Nanobody design against a SnoaL-like protein

The target is a SnoaL-like protein from Pusillimonas noertemannii: MKRHTVQALEATLGHRLAIEELNAWVAHCLDHKTYQEMADAFTEDAVYISGPRALTGPEEIVQFFEQRRQKGGPRSTRHMGDGLRLQFSDDGRKAMGRSVWISYACNAEAPVDTLSAFMVADFEDSYVLQDDGMWRISERVIRPVFKNPEAAPAA

Starting nanobody, numbered sequentially along the chain: QVQLVESGGSLVQPGGSLRLSCAASGRTSLIFNMGWFRQAPGKEREFVAAINLRLDTINYADSAKGRFTLSRDNTKNTVYLQMNSLKPDDTAVYYCAAGNHADEELGVDDYDYWGQGTQVTVSS

Modelled complex:
């Protein structure tokens, strides 16, 4: 993805901010375990890929995180993303993004007295602007760069 | 676990036209870019054109601009290269390539899968 001129950024500024908010919302839902509220962030046919795991659609995505919570006991996380680089389709209704995400995690209830990094990953995302004026994630591919297996979910 | 099969290479006269096809099969869901490279005898493989399969944005090499058109058939994981106004300098083996990363890259090292190539010869 190339850097953009000021004019190209201005033409898509609101859309870029909406996609940033969308990603922040998903991270919020993961960290605060409001997984059902996360469902609306994804298209009906969304593909979510993390390592060997592939999930299709909001129901499978939500069920995965819900089941992991139920089996794994207490866990506290914070997801922090930055460096989102976006490219838009010519009609402005599709986008691709690359960003870097770090997560801190511990298998314990907050507050936790230690800083336990779990993963740093590259996110390769696709987004679609739908008829209701909302951007949704149509594809999320998570590519780990650093991983601390001692901070992994218990289940 | 992606296979690429090119077709359509032929002998043509200068000024003529050809249409190359590349069909992708196997685990194509993670392919983000498809395109064409070419290699003339004694030269390095060089970029011709590529399409981003999510955004449908297309990049052309300067030597292809205005003469070549890249398109695709969404239903069959197939890309096409329509080559018009062919010149002797276009003589090469044309390779289909596919990449599994989101960035649009123009270098040979940025593509993960390659076809066997199809010969295009432009001679008087």
């Amino acid at each position: 993805m190339k850097r953009h001129t000021v004019q190209a950024l201005e033409a898509t500024l609101g859309h870029r901010l909406a996609i940033e908010e969308l990603n922040a919302w998903v991270a919020h839902c993961l960290d605060h375990k409001t997984y059902q509220e996360m469902a609306d962030a994804f298209t009906e046919d969304a593909v979510y890929i993390s390592g060997p795991r592939a999930l299709t659609g909001p129901e499978e995505i939500v069920q995965f995180f819900e089941q992991r919570r139920q089996k794994g006991g207490p866990r506290s996380t914070r997801h922090m993303g930055d460096g989102l680089r976006l490219q838009f389709s010519d009609d402005g209704r599709k986008a691709m993004g690359r960003s870097v995400w770090i997560s801190y995690a511990c298998n314990a209830e907050a507050p936790v007295d230690t800083l336990s990094a779990f993963m740093v990953a590259d996110f390769e995302d696709s987004y679609v602007l739908q008829d209701d004026g909302m951007w949704r994630i149509s594809e999320r591919v998570i590519r780990p760069v650093f991983k601390n297996p001692e901070a992994a979910p218990a289940a | 676990q992606v296979q690429l099969v090119e077709s359509g290479g032929s002998l043509v006269q200068p000024g003529g036209s050809l249409r190359l096809s590349c069909a992708a099969s196997g685990r194509t869901s993670l392919i983000f870019n498809m395109g064409w490279f070419r290699q003339a005898p004694g030269k390095e493989r060089e970029f011709v054109a590529a399409i981003n399969l999510r955004l449908d944005t297309i990049n052309y090499a300067d030597s292809a601009k205005g003469r070549f058109t890249l398109s695709r058939d969404n239903t069959k994981n197939t890309v096409y290269l329509q080559m018009n106004s062919l010149k002797p300098d276009d003589t090469a083996v044309y390779y289909c390539a596919a990449g599994n990363h989101a960035d649009e890259e123009l270098g040979v090292d940025d593509y993960d899968y390659w076809g066997q190539g199809t010969q295009v010869t432009v001679s008087s």

All structures and binding effects here are computed predictions, not experimental results.

Round 1 tries L30→W in the binder's CDR1, where the leucine rests against target I49 and V141. The swap is predicted to be unfavorable for binding, so the starting design remains the baseline. The variant has no reliable placement on the target; tryptophan may be too bulky for this small hydrophobic patch.

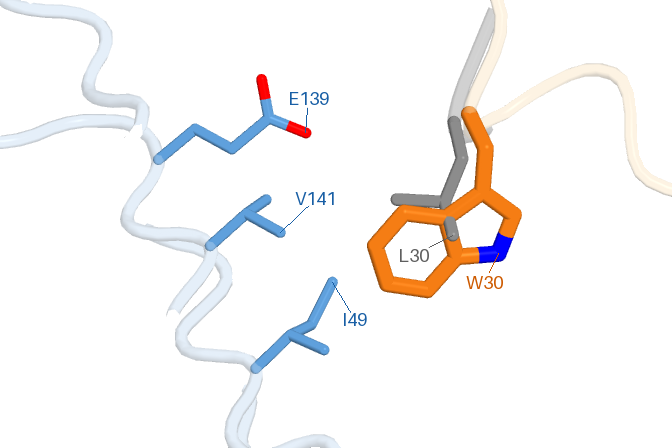
L30→W beside target I49, E139 and V141, with the old side chain gray, the new one orange and target residues blue. Dashes in these pictures mark polar contacts in a single prediction; the discussion ignores those that don't recur across predictions.

Round 2 combines F32→H, R54→G, L55→G and T57→S. Binder F32 and R54 both touch target M96, and R54 forms a salt bridge with target E139. L55 nestles among target Q87, F88, S89, K94, A95 and M96, while T57 grazes target Q87 and D90. Modelling suggests poorer binding, and the baseline stands. No clear pose emerges. Stripping two contacting side chains down to glycine is a plausible cause, though no swap is isolated.

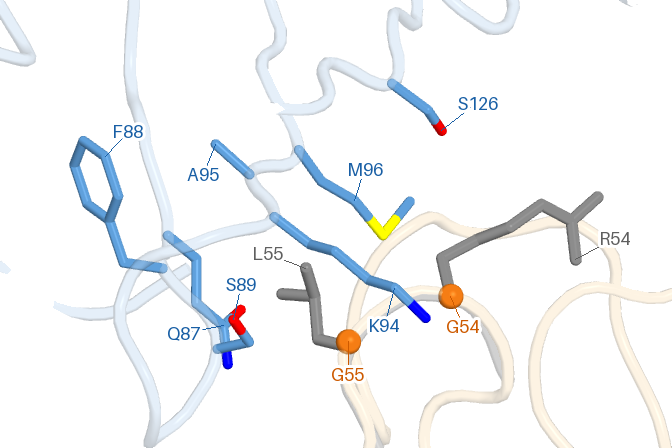
L55→G and R54→G, overlaid on the baseline pose, near target Q87, F88, K94 and M96.

Round 3 makes H101→R and E104→Y in CDR3. H101 only brushes target E124 and R143, and E104 brushes target Q87. Following these swaps, the modelled complex shows improved binding and becomes the baseline. R101 lies against target E124, though near the like charge of target R98, and Y104 finds no lasting partner. Binder N100 and D103 gain packing against target R143 and M1 respectively, while L30 loses target I49. A less negative loop may suit the surroundings of target E124.

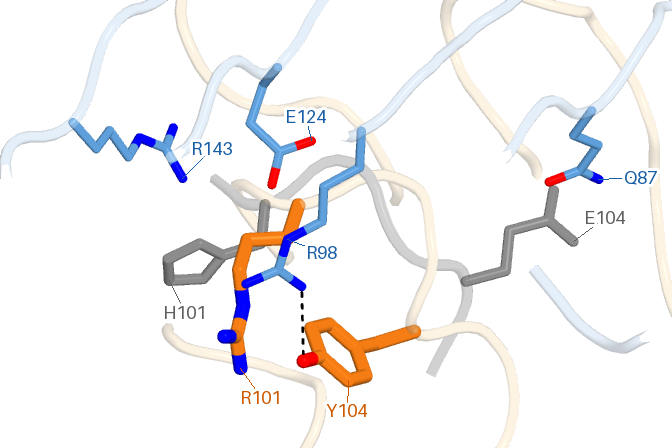
H101→R and E104→Y with target Q87, R98, E124 and R143.

Round 4 tries F32→W, L55→T and A102→L. F32 now touches target M96, E124 and E139, L55 occupies its patch between target Q87 and M96, and A102 also meets target M96. In this model, the swaps appear to leave the binder far worse at binding, and they are dropped. The binding geometry is uncertain. Two larger side chains could crowd target M96, while threonine offers less hydrophobic surface than leucine.

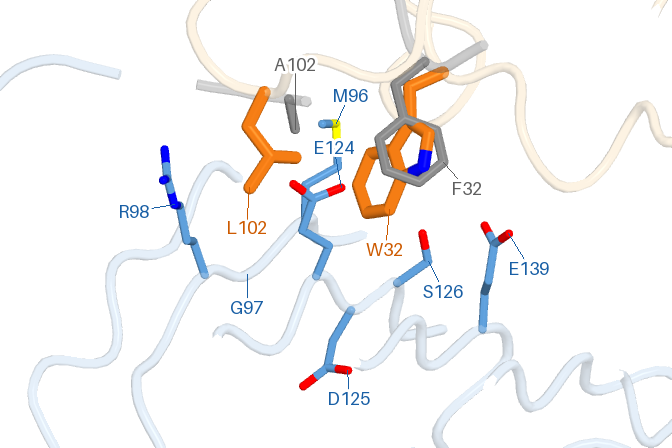
A102→L and F32→W with target M96, R98, E124 and E139.

Round 5 combines R54→V, L55→G and D103→R. R54 pairs with target E139, L55 covers its usual patch, and D103 forms salt bridges with target R85 and R98. Predicted binding moves sharply downward, leaving the baseline unchanged. Without a dependable pose, the lost leucine packing and ion pairs are only suspects, and the charge reversal cannot be judged separately.

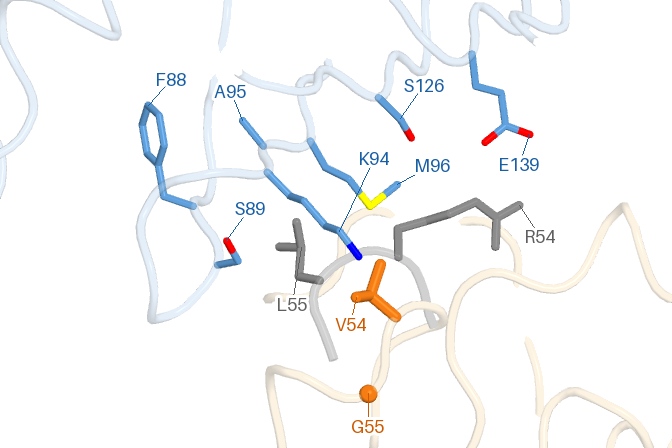
L55→G and R54→V, overlaid on the baseline pose, near target F88, K94, M96 and E139.

Round 6 makes L55→G, D56→E, Y104→D and E105→D. Of these binder residues, only L55 is well engaged: D56 skims target K94, and the other two have no consistent contact. The computed effect on binding is strongly unfavorable, and the set is discarded. The variant cannot be placed reliably. Since the other positions touch so little, removal of the leucine is the likeliest explanation.

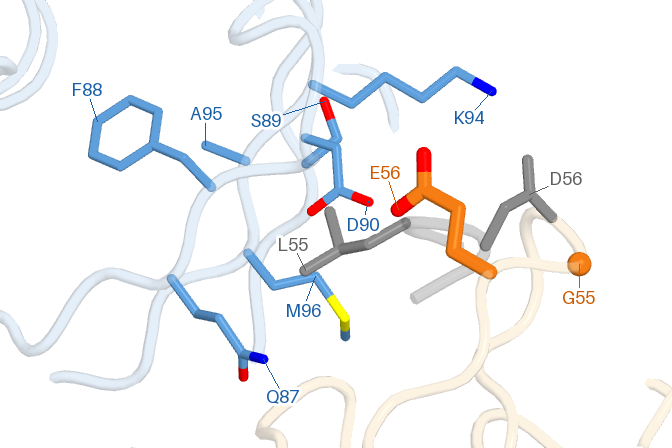
L55→G and D56→E, overlaid on the baseline pose, near target Q87, D90, K94 and M96.

Round 7 tries F32→L, R101→Q and A102→T. Between them, the original residues cover target M96, E124 and E139. The combination is predicted to be unfavorable for binding and is not kept. Its contacts are unresolved, but it may suffer from losing a positive charge near target E124 and putting a hydroxyl beside the target's nonpolar M96.

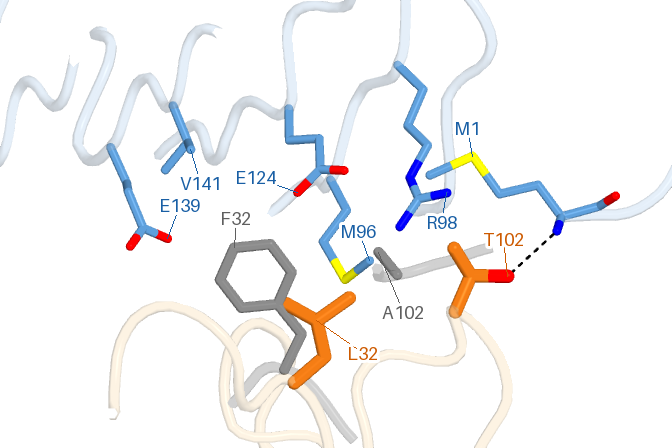
A102→T and F32→L with target M96, R98, E124 and E139.

Round 8 pairs R54→G with Y104→K. R54 contacts target M96 and E139, whereas Y104 has no regular partner. Modelling suggests much poorer binding, so the baseline holds. No trustworthy pose results. With binder L55 intact this time, the drop hints that position 54 needs a substantial side chain of its own, although the lysine may contribute.

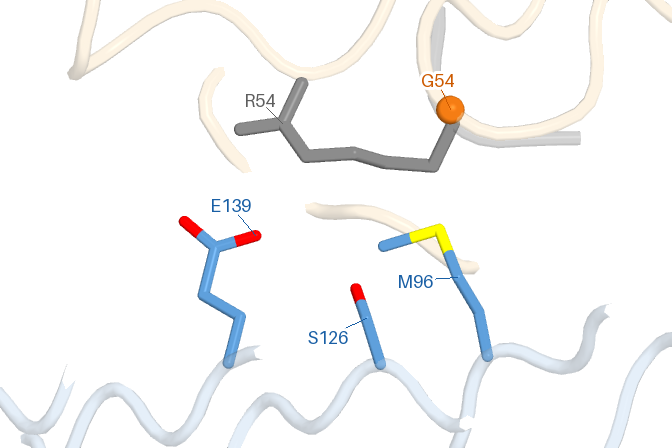
R54→G, overlaid on the baseline pose, near target M96, S126 and E139.

Round 9 combines R54→F, T57→N, N100→D and A102→I. R54 still meets target M96 and E139, and T57 lightly touches target F88, S89 and D90. N100 has a backbone hydrogen bond with target R143, and A102 rests on target M96. After these swaps, the complex shows improved predicted binding, and all four carry forward.

F54 gives up the salt bridge but lies against target K94, M96 and S126, with a backbone hydrogen bond to K94. N57 hydrogen-bonds to the target backbone at F88 and D90, and I102 spans target M96, G97 and R98. D100 makes a backbone hydrogen bond with target R98 but sits near the target's acidic E124. Broader packing and new hydrogen bonds probably outweigh the lost ion pair.

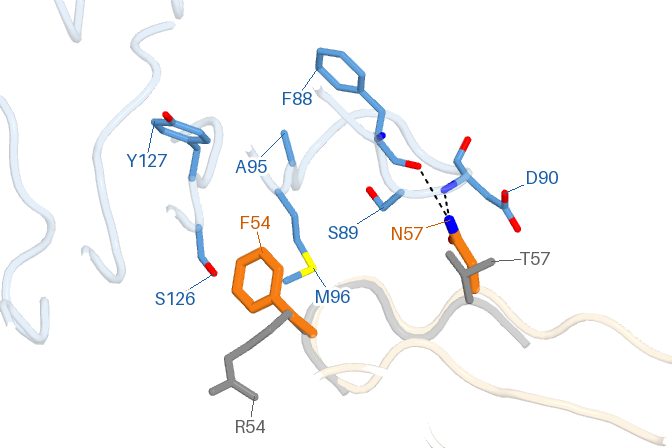
R54→F and T57→N with target F88, S89, D90, M96 and S126.

Round 10 tries F54→L and Y104→F. F54 holds the contacts just described, and Y104 grazes target M1, H4 and Q87. The model leaves this variant far worse at binding, and neither swap is kept. Its placement is uncertain. Leucine may be a poor substitute for a flat ring against the target's strands, or the tyrosine hydroxyl may matter more than its sparse contacts imply.

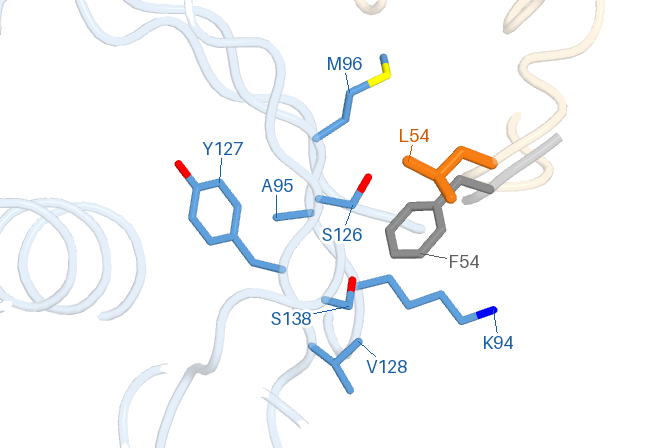
F54→L with target K94, M96, S126 and V128.

Round 11 makes F32→K, I58→T and D103→R. F32 rests on target M96, I58 has no stable contact, and D103 touches target K2 and pairs with target R85. Predicted binding moves upward, giving a new baseline. K32 keeps the methionine contact and adds a salt bridge to target E139, while T58 stays unengaged and R103 just reaches target M1. Binder F54 also gains target V128. Lysine plausibly suits this spot because its hydrocarbon stem can pack while its charged tip serves the glutamate once paired with binder R54.

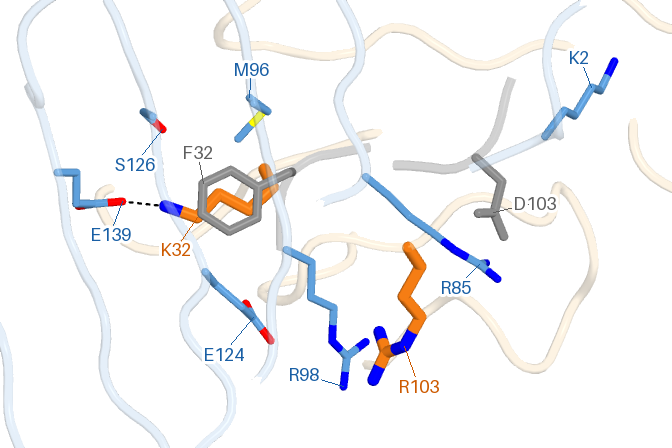
F32→K and D103→R with target K2, R85, M96 and E139.

Round 12 tries V108→P alone, at a CDR3 position with no persistent target contact. The computed effect on binding is favorable, and the swap joins the baseline. Proline makes no steady contact either, but the loop engages differently. Binder I102 packs against target R98, R103 gains a backbone hydrogen bond with target Q87, and Y104 bonds to the backbone of target R85, while K32 slips off target M96. Proline restricts backbone motion, so it may favor a loop shape that fits the target.

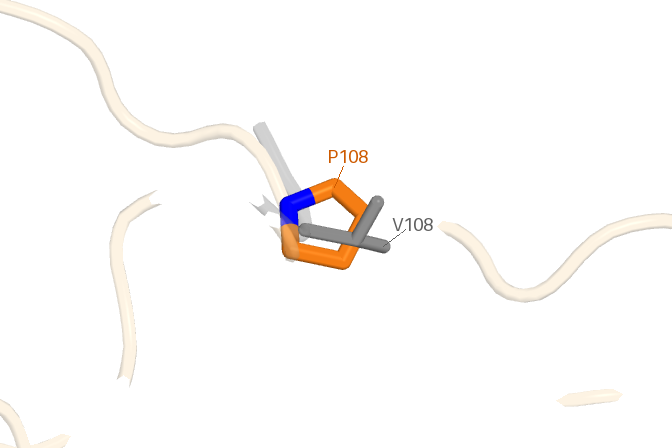
V108→P, with no target residue close enough to draw.

Round 13 combines F54→I, L55→F, R101→Y and Y104→P. F54 and L55 cover the area around target K94 and M96, and R101 has a salt bridge with target E124. Y104 now lies against target R85, Q87 and R98, hydrogen-bonding to both arginines' backbones. The set is predicted to be strongly unfavorable for binding and is dropped. No convincing pose appears, perhaps because four well-engaged side chains change shape at once, and the replacements cannot supply that salt bridge or those hydrogen bonds.

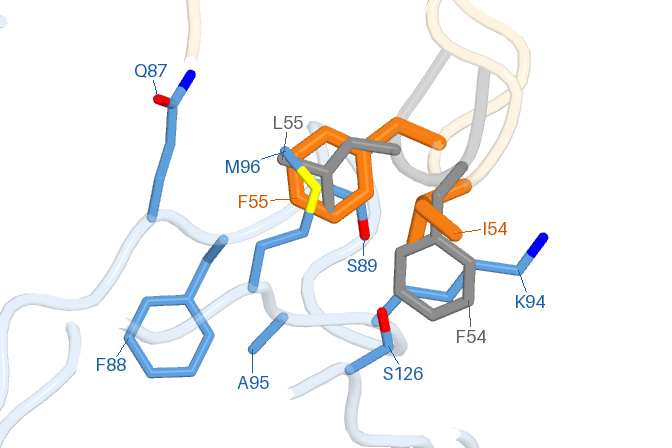
L55→F and F54→I with target Q87, F88, K94, M96 and S126.

Round 14 pairs F54→Y with N57→Y. F54 touches target K94, M96, S126 and V128, and N57 bonds to the target backbone at F88 and D90. Modelling suggests much poorer binding, so the baseline stays. Y54 gains hydrogen bonds to target S138 and the backbone of target Y127, but loses the target's V128 contact and K94 hydrogen bond. Y57 merely brushes target D90, and binder R103 loses its bond to target Q87. The new hydrogen bonds apparently fail to repay these losses, though either swap could be responsible.

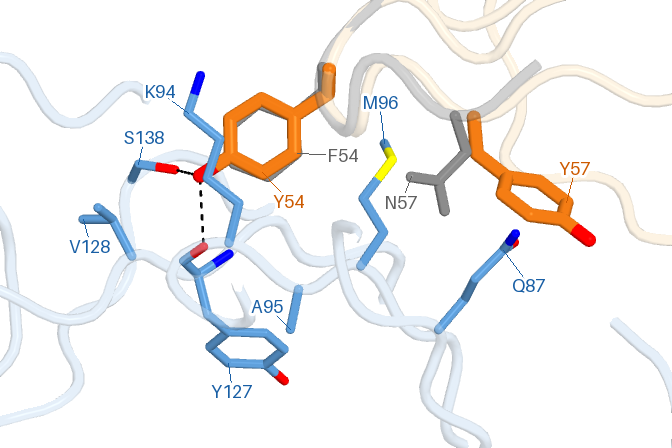
F54→Y and N57→Y with target K94, M96, Y127, V128 and S138.

Round 15 makes S29→L and Y111→F, at binder positions with no steady hold on the target. Following the swaps, the modelled complex shows improved binding, and both are kept. L29 skims target E139, and F111 remains unengaged. Binder L30 and K32 regain target I49 and M96 respectively, and D100 gains a backbone hydrogen bond with target R143. The new side chains' own contacts do not explain the gain, which may be indirect.

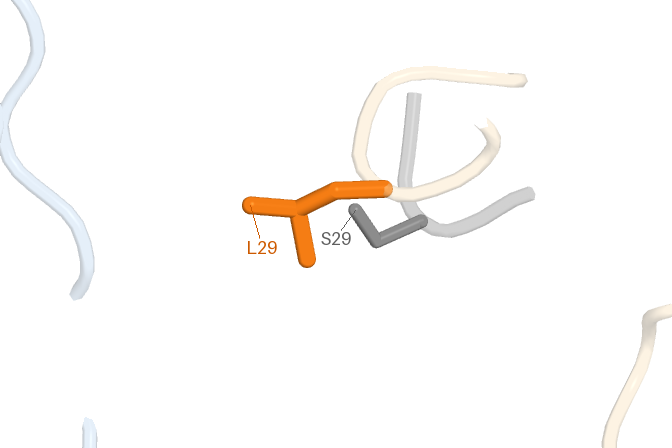
S29→L, with no target residue close enough to draw.

This baseline is the best design overall, with a confidently modelled interface and far better predicted binding than the start: QVQLVESGGSLVQPGGSLRLSCAASGRTLLIKNMGWFRQAPGKEREFVAAINLFLDNTNYADSAKGRFTLSRDNTKNTVYLQMNSLKPDDTAVYYCAAGDRIRYELGPDDFDYWGQGTQVTVSS

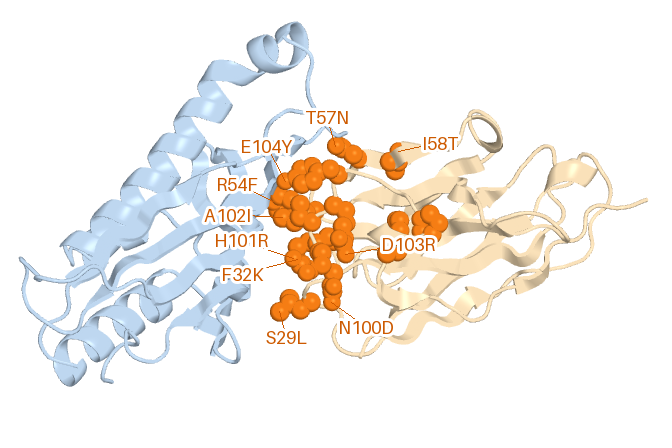
The final complex, with the target pale blue, the binder pale orange and side chains that differ from the start as orange spheres.

The predictions favor a binder that covers the strands around target M96 with well-fitted hydrophobic side chains: leucine at 55, phenylalanine at 54 and isoleucine at 102, with L30 on target I49. Around that center, they favor lysine at 32 for target E139, arginine at 101 beside target E124, and hydrogen bonds to the target backbone from N57 and Y104. Proline at binder position 108 appears to help indirectly.

The predictions argue against glycine at binder positions 54 and 55, aliphatic replacements at 54, other departures from L55 or Y104, tryptophan at 30 or 32, and tyrosines at 54 and 57 together. Only L30→W and V108→P are tested alone, so the other preferences are inferences from combined swaps.